The target is an RNA polymerase sigma-70 region 4 domain-containing protein from Negativicoccus succinicivorans, and the sequence shown may be one domain of it. The site is largely helical, with an adjoining loop, and mixes hydrophobic, polar and charged side chains.

Target sequence: MIKCNRQARAELEGLREMNARIDALIMDREKLAARATSLARPLSEPVSGTRQSDIANAAAKLVDMGREIDRTIDEYYERKDQILEKINALSDARYRLLLSWYYVQTERLTLEEVADKMGYHHQSLRRLHVLALDAYQKKHFS

The binder is a 114-residue nanobody with the starting sequence: QVQLVETGGGLVQPGGSLRLSCTASGFPLSSDDTTWYRQAPGKQRELVAVIMKVGGIPNYTDSVRGRFTISRDNTKNMVYLQMNSLKPEDTAVYYCNVFSSTSWGQGTQVTVSS

Backbone model:
């Protein structure tokens, strides 16, 4: 298919991907924190320099990951606010609702789940989705 | 689990008006999109109006545009549906819900009859 709404898709899908990336970063940090706790168990045995270095490295990485998560969350909300403004500039109420519920809600629904919430047949919503992206593209990327 | 309560339904003549109210205990309605749906006997539940979390932007199905107004009062934690110029085809049980909830209140009956 000709990419008549390529920029609209990239921008809106990017917001969903950023939401998913935040979840992944939090999970990765939790895994590292669990390993760091294991390394810091009470010292009933002699501590080697390698273990103490590993504890310090894990602690530093946890701080770095926390800062990355905070920056990514801040960028996500800024991008979300900008995208919501662009969605709300569309004249068709069906386009505004579809794009908001599919791309902007933190609970990432499938298009079929959005269709159910809107009371649309699934195939009709897939067509409406293309039309909504085309309208977004025309409005904001002409 | 969100608990939604709908009130304000009743019997009115064609051309009349009603104001429906939606509230939720322990859940700020400003934190999510609030939707009014309706269900007539033997029909599927259909979307009527949405008030968006951000900016309070209203959205309406075509059959009610210009006649119904959705609004939110954050200090009272209430969402309203002002229904004017009511028609017999508006007869239904009206429900409110929020985007994040899959549980339904009891609804409020609106009957438009001469």

Numbering is sequential along each chain and follows no antibody scheme. All structures and outcomes here are computed rather than measured, and real binding may differ.

The first variant swaps Asp33Glu in the binder's CDR1, where aspartate hydrogen-bonds to target Trp101 and Gln105. Predicted affinity falls sharply relative to the starting design, which is retained. No reliable pose emerges, perhaps because the extra methylene pushes the carboxylate out of register with its partners.

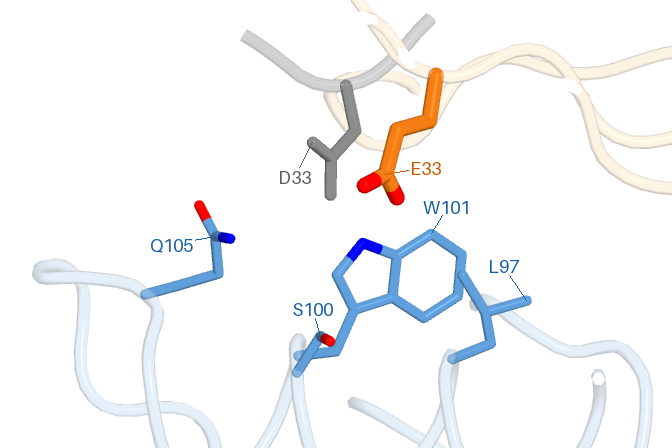
Asp33Glu with target Leu97, Ser100, Trp101 and Gln105; close-ups show the old side chain gray, the new one orange and target residues blue. Here and below, any dashes link polar atoms that lie close in one sampled model; only those that persist from model to model count as bonds in the text.

Asn59Tyr replaces a CDR2 asparagine that rests on target Ala93 and hydrogen-bonds to Arg96. It is likely a large improvement and is carried forward. Tyrosine gives up that bond but lies across target Ala93, Arg94 and Leu97, while binder Thr35 gains contact with target Trp101. The ring probably buries more nonpolar helix surface.

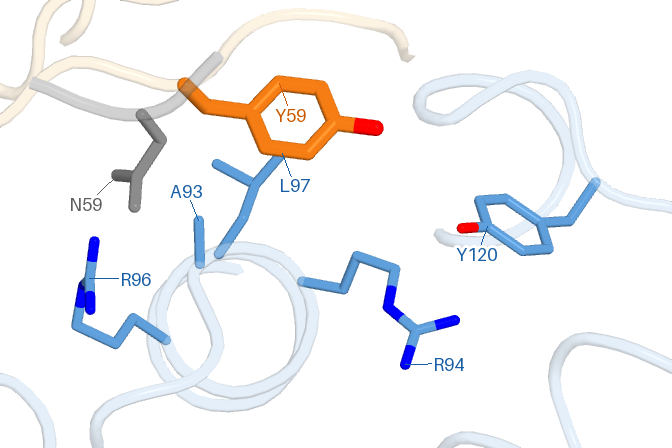
Asn59Tyr with target Ala93, Arg94, Arg96 and Leu97.

Gly55Ile adds a side chain at a CDR2 position with no persistent target contact. This form is predicted to perform on a par with the best design so far and is not kept. Its backbone hydrogen-bonds to target Asn88, but binder Ile57 loses contact with that residue, so the effects may cancel.

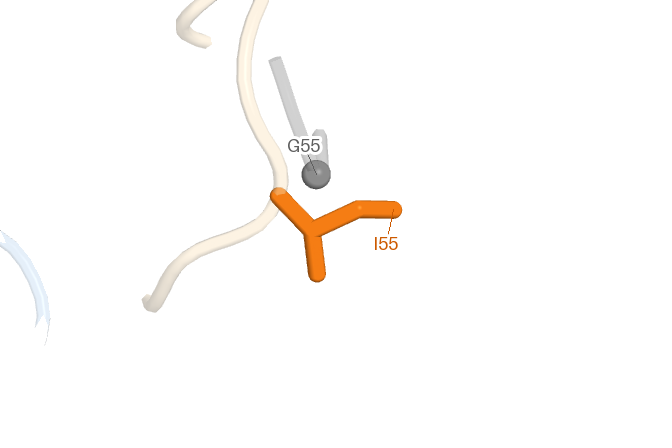
Gly55Ile, with no target residue near enough to draw.

The next variant combines Met52Gln, Val54Trp, Gly56Asn and Ile57Asp in CDR2. Beforehand, methionine grazes target Leu97, valine meets Leu84, isoleucine meets Asn88 and glycine has no steady partner. Modelled target engagement improves, and all four swaps are kept. Gln52 hydrogen-bonds to target Ser100, Trp54 covers target Leu84, Ser100 and Val104, Asn56 hydrogen-bonds to target Asn88, and Asp57 brushes target Arg96. Broader packing and new polar contacts may both help, but no swap can be credited alone.

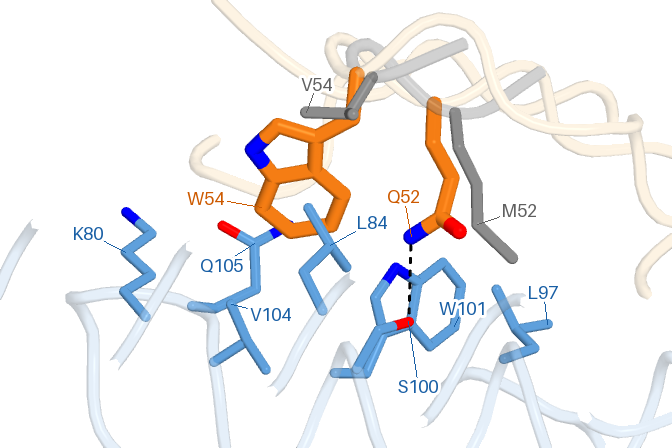
Val54Trp and Met52Gln with target Leu84, Leu97, Ser100 and Val104.

Tyr59Leu removes the binder ring lying on target Ala93, Arg94 and Leu97. Predicted affinity decreases relative to the best design so far, and tyrosine stays. Leucine reaches the same residues, but binder Thr35 and Tyr37 lose their packing against target Trp101 and Lys117, respectively. Tyrosine's flat ring may seat the binder better than a branched chain does.

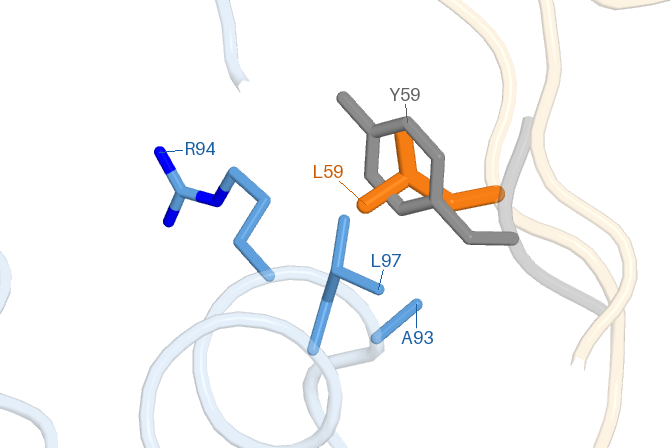
Tyr59Leu with target Ala93, Arg94 and Leu97.

Asn56Asp, Tyr59Trp, Phe99Trp and Ser100Asp are made together on the binder. Asn56 bonds to target Asn88, and Tyr59 covers the patch around target Ala93. In CDR3, Phe99 nestles among target Trp101, Gln105, Leu109 and Lys117, while binder Ser100 skims target Glu107. The set is likely a major setback and is dropped. The binder cannot be placed reliably; crowding by the tryptophans or repulsion near target Glu107 could contribute.

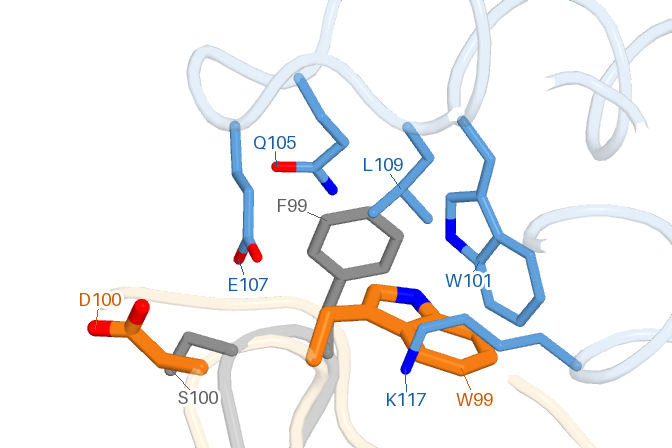
Phe99Trp and Ser100Asp, laid onto the earlier design's pose, with target Trp101, Gln105, Glu107, Leu109 and Lys117.

Ser100Lys changes the binder serine that skims target Glu107. The lysine form is expected to perform about as well as the best design so far, and serine remains. Contact stays marginal despite the opposite charges, suggesting that this position is too peripheral for a firm salt bridge.

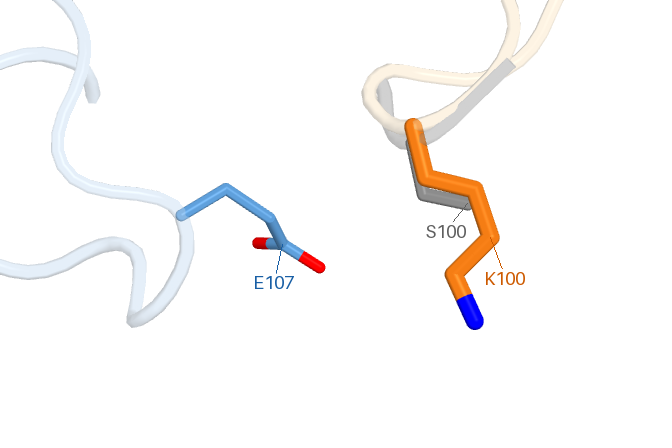
Binder Ser100Lys with target Glu107.

Another binder variant carries Asp33Tyr, Trp54Tyr, Phe99Tyr and Ser100His. The outgoing residues respectively bond to target Trp101 and Gln105, cover the Leu84 patch, sit between Trp101 and Lys117, and graze Glu107. Computed engagement is greatly reduced, and nothing is kept. With no dependable pose the cause is unclear, though the Asp33Glu result makes the loss of Asp33 a suspect.

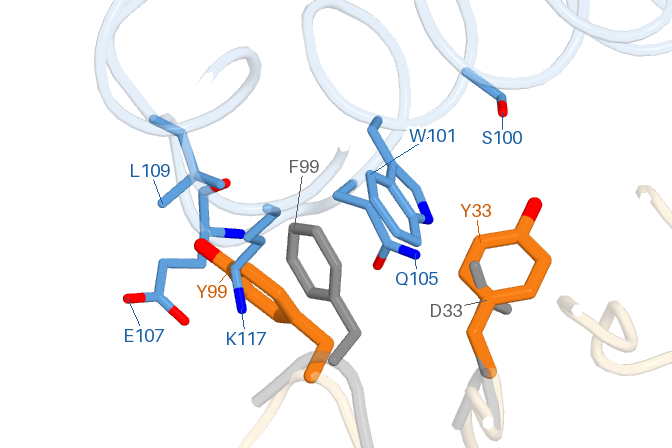
Phe99Tyr and Asp33Tyr, laid onto the earlier design's pose, with target Trp101, Gln105, Leu109 and Lys117.

Gln52Met, Trp54Asp, Asp57Gln and Tyr59Asn alter CDR2 residues whose target partners include Ser100, Leu84, Arg96 (lightly) and Leu97, respectively. Predicted affinity drops far below that of the best design so far, which stands. No convincing complex forms in the model, plausibly because small polar groups replace both aromatic rings.

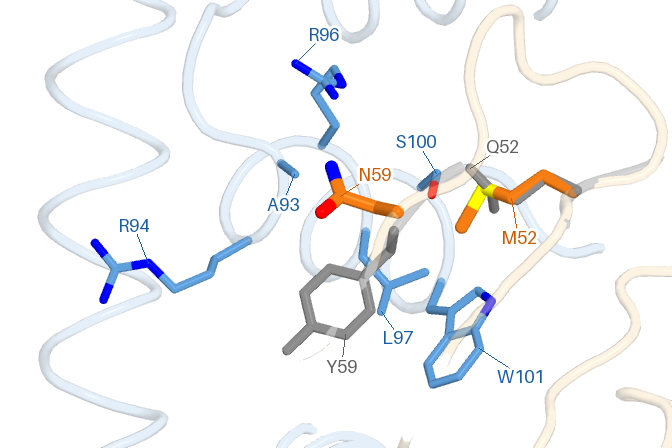
Tyr59Asn and Gln52Met, laid onto the earlier design's pose, with target Ala93, Arg94, Leu97 and Ser100.

Tyr59Asn alone reverts the binder residue spanning target Ala93, Arg94 and Leu97. It is likely a large setback and is discarded. Asparagine reaches only Ala93, and binder Thr35 and Tyr37 again lose packing. This supports the inference that broad coverage of the helix matters here.

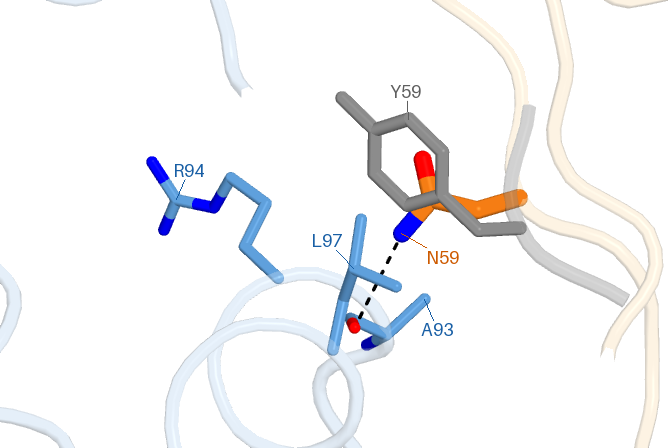
Tyr59Asn with target Ala93, Arg94 and Leu97.

Asp57Thr removes a binder charge in glancing contact with target Arg96. The threonine form is predicted to perform comparably to the best design so far and is not adopted. Its contact is equally faint, so the opposing charges probably contribute little.

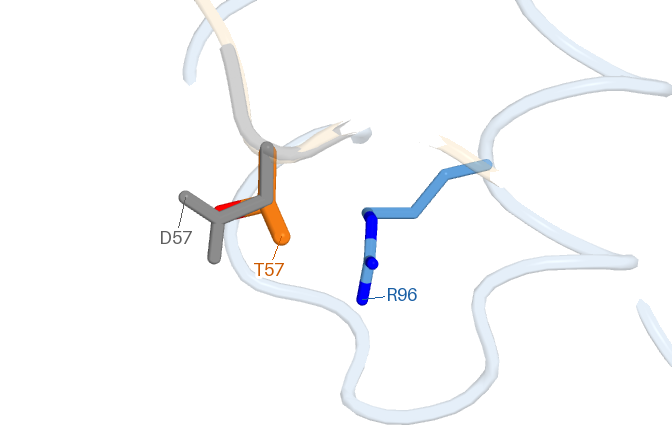
Asp57Thr with target Arg96.

Trp54Gln replaces the binder indole covering target Leu84, Ser100 and Val104. Modelled engagement is strongly reduced, and tryptophan stays. Of those partners glutamine retains only Leu84, and binder Tyr37 loses packing against target Lys117. A slender polar chain seems unable to cover this largely hydrophobic patch.

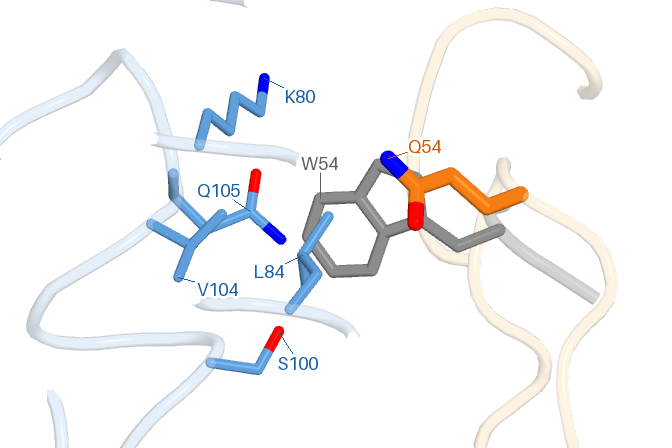
Trp54Gln with target Leu84, Ser100 and Val104.

Gly55Ile is tried again, with the glycine now between binder Trp54 and Asn56 and still lacking a steady partner. Predicted affinity increases, making this the best design so far. Isoleucine lies against target Ile87, Arg96 and Ser100. Trp54 trades target Ser100 for Lys80, and the backbones of Trp54 and Asn56 bond to target Asn88, replacing the Asn56 side-chain bond. Binder Tyr37 loses packing against target Lys117. The remodelled loop probably lets isoleucine reach a surface it previously could not.

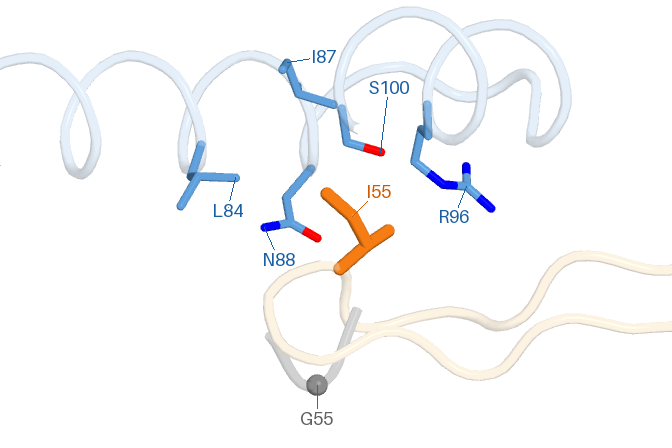
Gly55Ile, with the old binder laid onto the new pose, beside target Ile87, Asn88, Arg96 and Ser100.

Gln52Met, Trp54Val, Asp57Ile and Tyr59Asn restore starting residues around binder Ile55. The outgoing side chains respectively bond to target Ser100, cover the Leu84 patch, brush Arg96 and cover the Ala93 patch. The combination is likely a severe setback and is not kept. Met52 and Ile57 make only faint contacts, Val54 holds just target Leu84, and Asn59 just target Ala93. Ile55 trades target Ile87 and Ser100 for Asn88, suggesting that its fit depends on its neighbours.

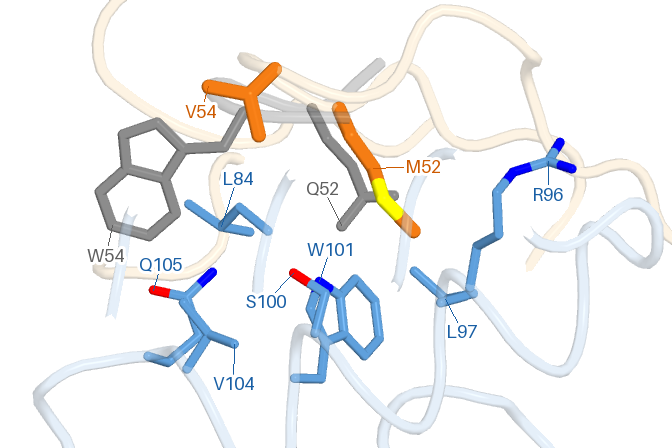
Trp54Val and Gln52Met with target Leu84, Leu97, Ser100 and Val104.

Asp33Ser, Val50Ile, Gln52Glu and Asp57Glu come next. Beforehand, Asp33 bonds to target Trp101 and Gln105, Val50 rests on target Leu97 and Trp101, Gln52 bonds to target Ser100, and Asp57 grazes target Arg96. This form is predicted to perform far worse than the best design so far and is set aside. Ile50 and Glu57 keep the old contacts, but Ser33 scarcely reaches its partners and Glu52 bonds to target Trp101 instead. Binder Thr35 and Ile55 lose target Trp101 and Ile87, respectively. The disturbed hydrogen bonds are a plausible cause.

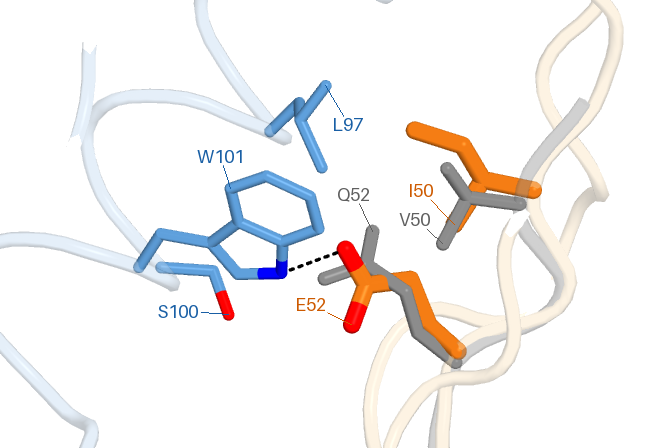
Gln52Glu and Val50Ile with target Leu97, Ser100 and Trp101.

Thr35Gln lengthens a CDR1 side chain touching target Trp101. Computed engagement is comparable to that of the best design so far, and threonine remains. Glutamine keeps the contact, and binder Tyr37 regains packing against target Lys117. The position apparently accommodates either polar residue.

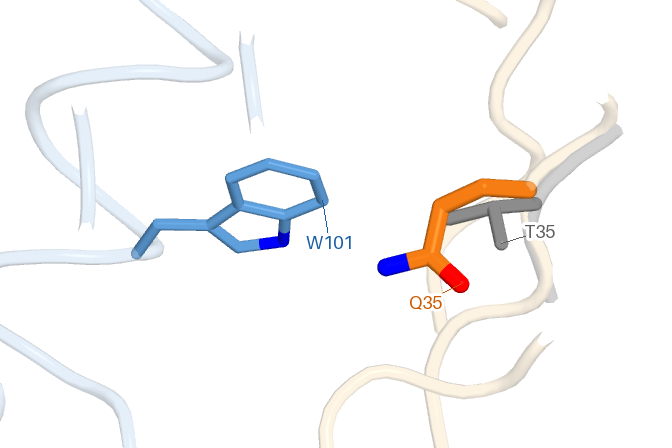
Thr35Gln with target Trp101.

Gln52Met, Trp54Ser, Ile55Arg and Asp57Gln change CDR2 residues whose target partners include Ser100, Leu84, Ile87 and, marginally, Arg96. Predicted affinity decreases steeply, and the swaps are dropped. No trustworthy pose results. Losing the indole and placing a positive charge near target Arg96 may both be costly.

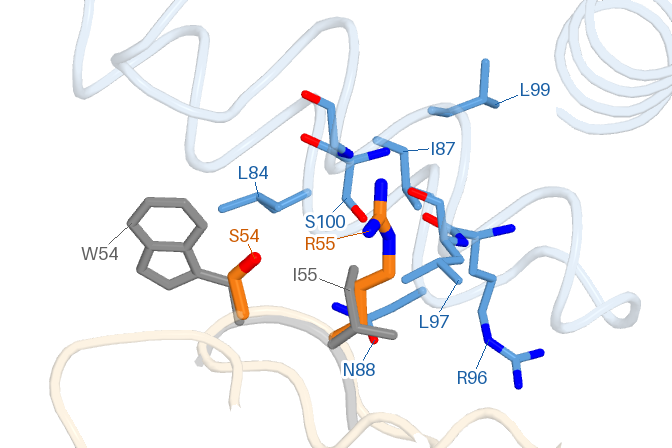
Ile55Arg and Trp54Ser, laid onto the earlier design's pose, with target Leu84, Ile87, Arg96 and Ser100.

Phe99Tyr adds a hydroxyl to the binder ring set among target Trp101, Gln105, Leu109 and Lys117. It is likely a wash, and phenylalanine stays. Tyrosine preserves the packing and the backbone bond to target Lys117, and adds hydrogen bonds to the target backbone at Trp101 and Glu107. These may only repay the cost of stripping water from the hydroxyl.

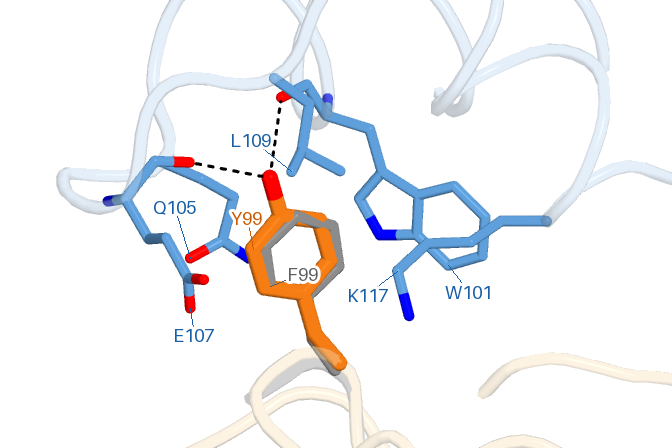
Phe99Tyr with target Trp101, Gln105, Glu107, Leu109 and Lys117.

The best design overall carries Met52Gln, Val54Trp, Gly55Ile, Gly56Asn, Ile57Asp and Asn59Tyr. Its interface is confidently modelled, and it is predicted to be far better than the starting design.

Final sequence: QVQLVETGGGLVQPGGSLRLSCTASGFPLSSDDTTWYRQAPGKQRELVAVIQKWINDPYYTDSVRGRFTISRDNTKNMVYLQMNSLKPEDTAVYYCNVFSSTSWGQGTQVTVSS

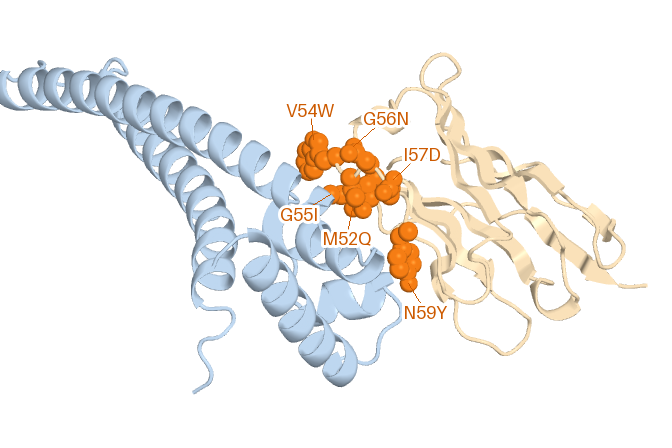
The whole final complex, with the target pale blue, the binder pale orange and side chains that differ from the start as orange spheres.

Against this target, the predictions favor broad nonpolar coverage from CDR2. Tryptophan suits binder position 54, over target Leu84 and Val104, and tyrosine suits position 59, across target Ala93, Arg94 and Leu97. Isoleucine at 55 adds packing near target Ile87, but helps only in the remodelled loop. Polar contacts accompany this packing: the short carboxylate of binder Asp33 bonds to target Trp101 and Gln105, the Gln52 amide to target Ser100, and the CDR2 backbone to target Asn88. Phenylalanine or tyrosine at binder position 99 fits between target Trp101 and Lys117, while binder Thr35, Tyr37, Leu47 and Val50 complete the interface.

The predictions disfavor lengthening Asp33 to glutamate or replacing the rings at 54 and 59 with smaller side chains, especially polar ones. The charge changes tested singly at peripheral binder positions 57 and 100 bring no expected gain, and additional hydrogen bonds alone do not guarantee one.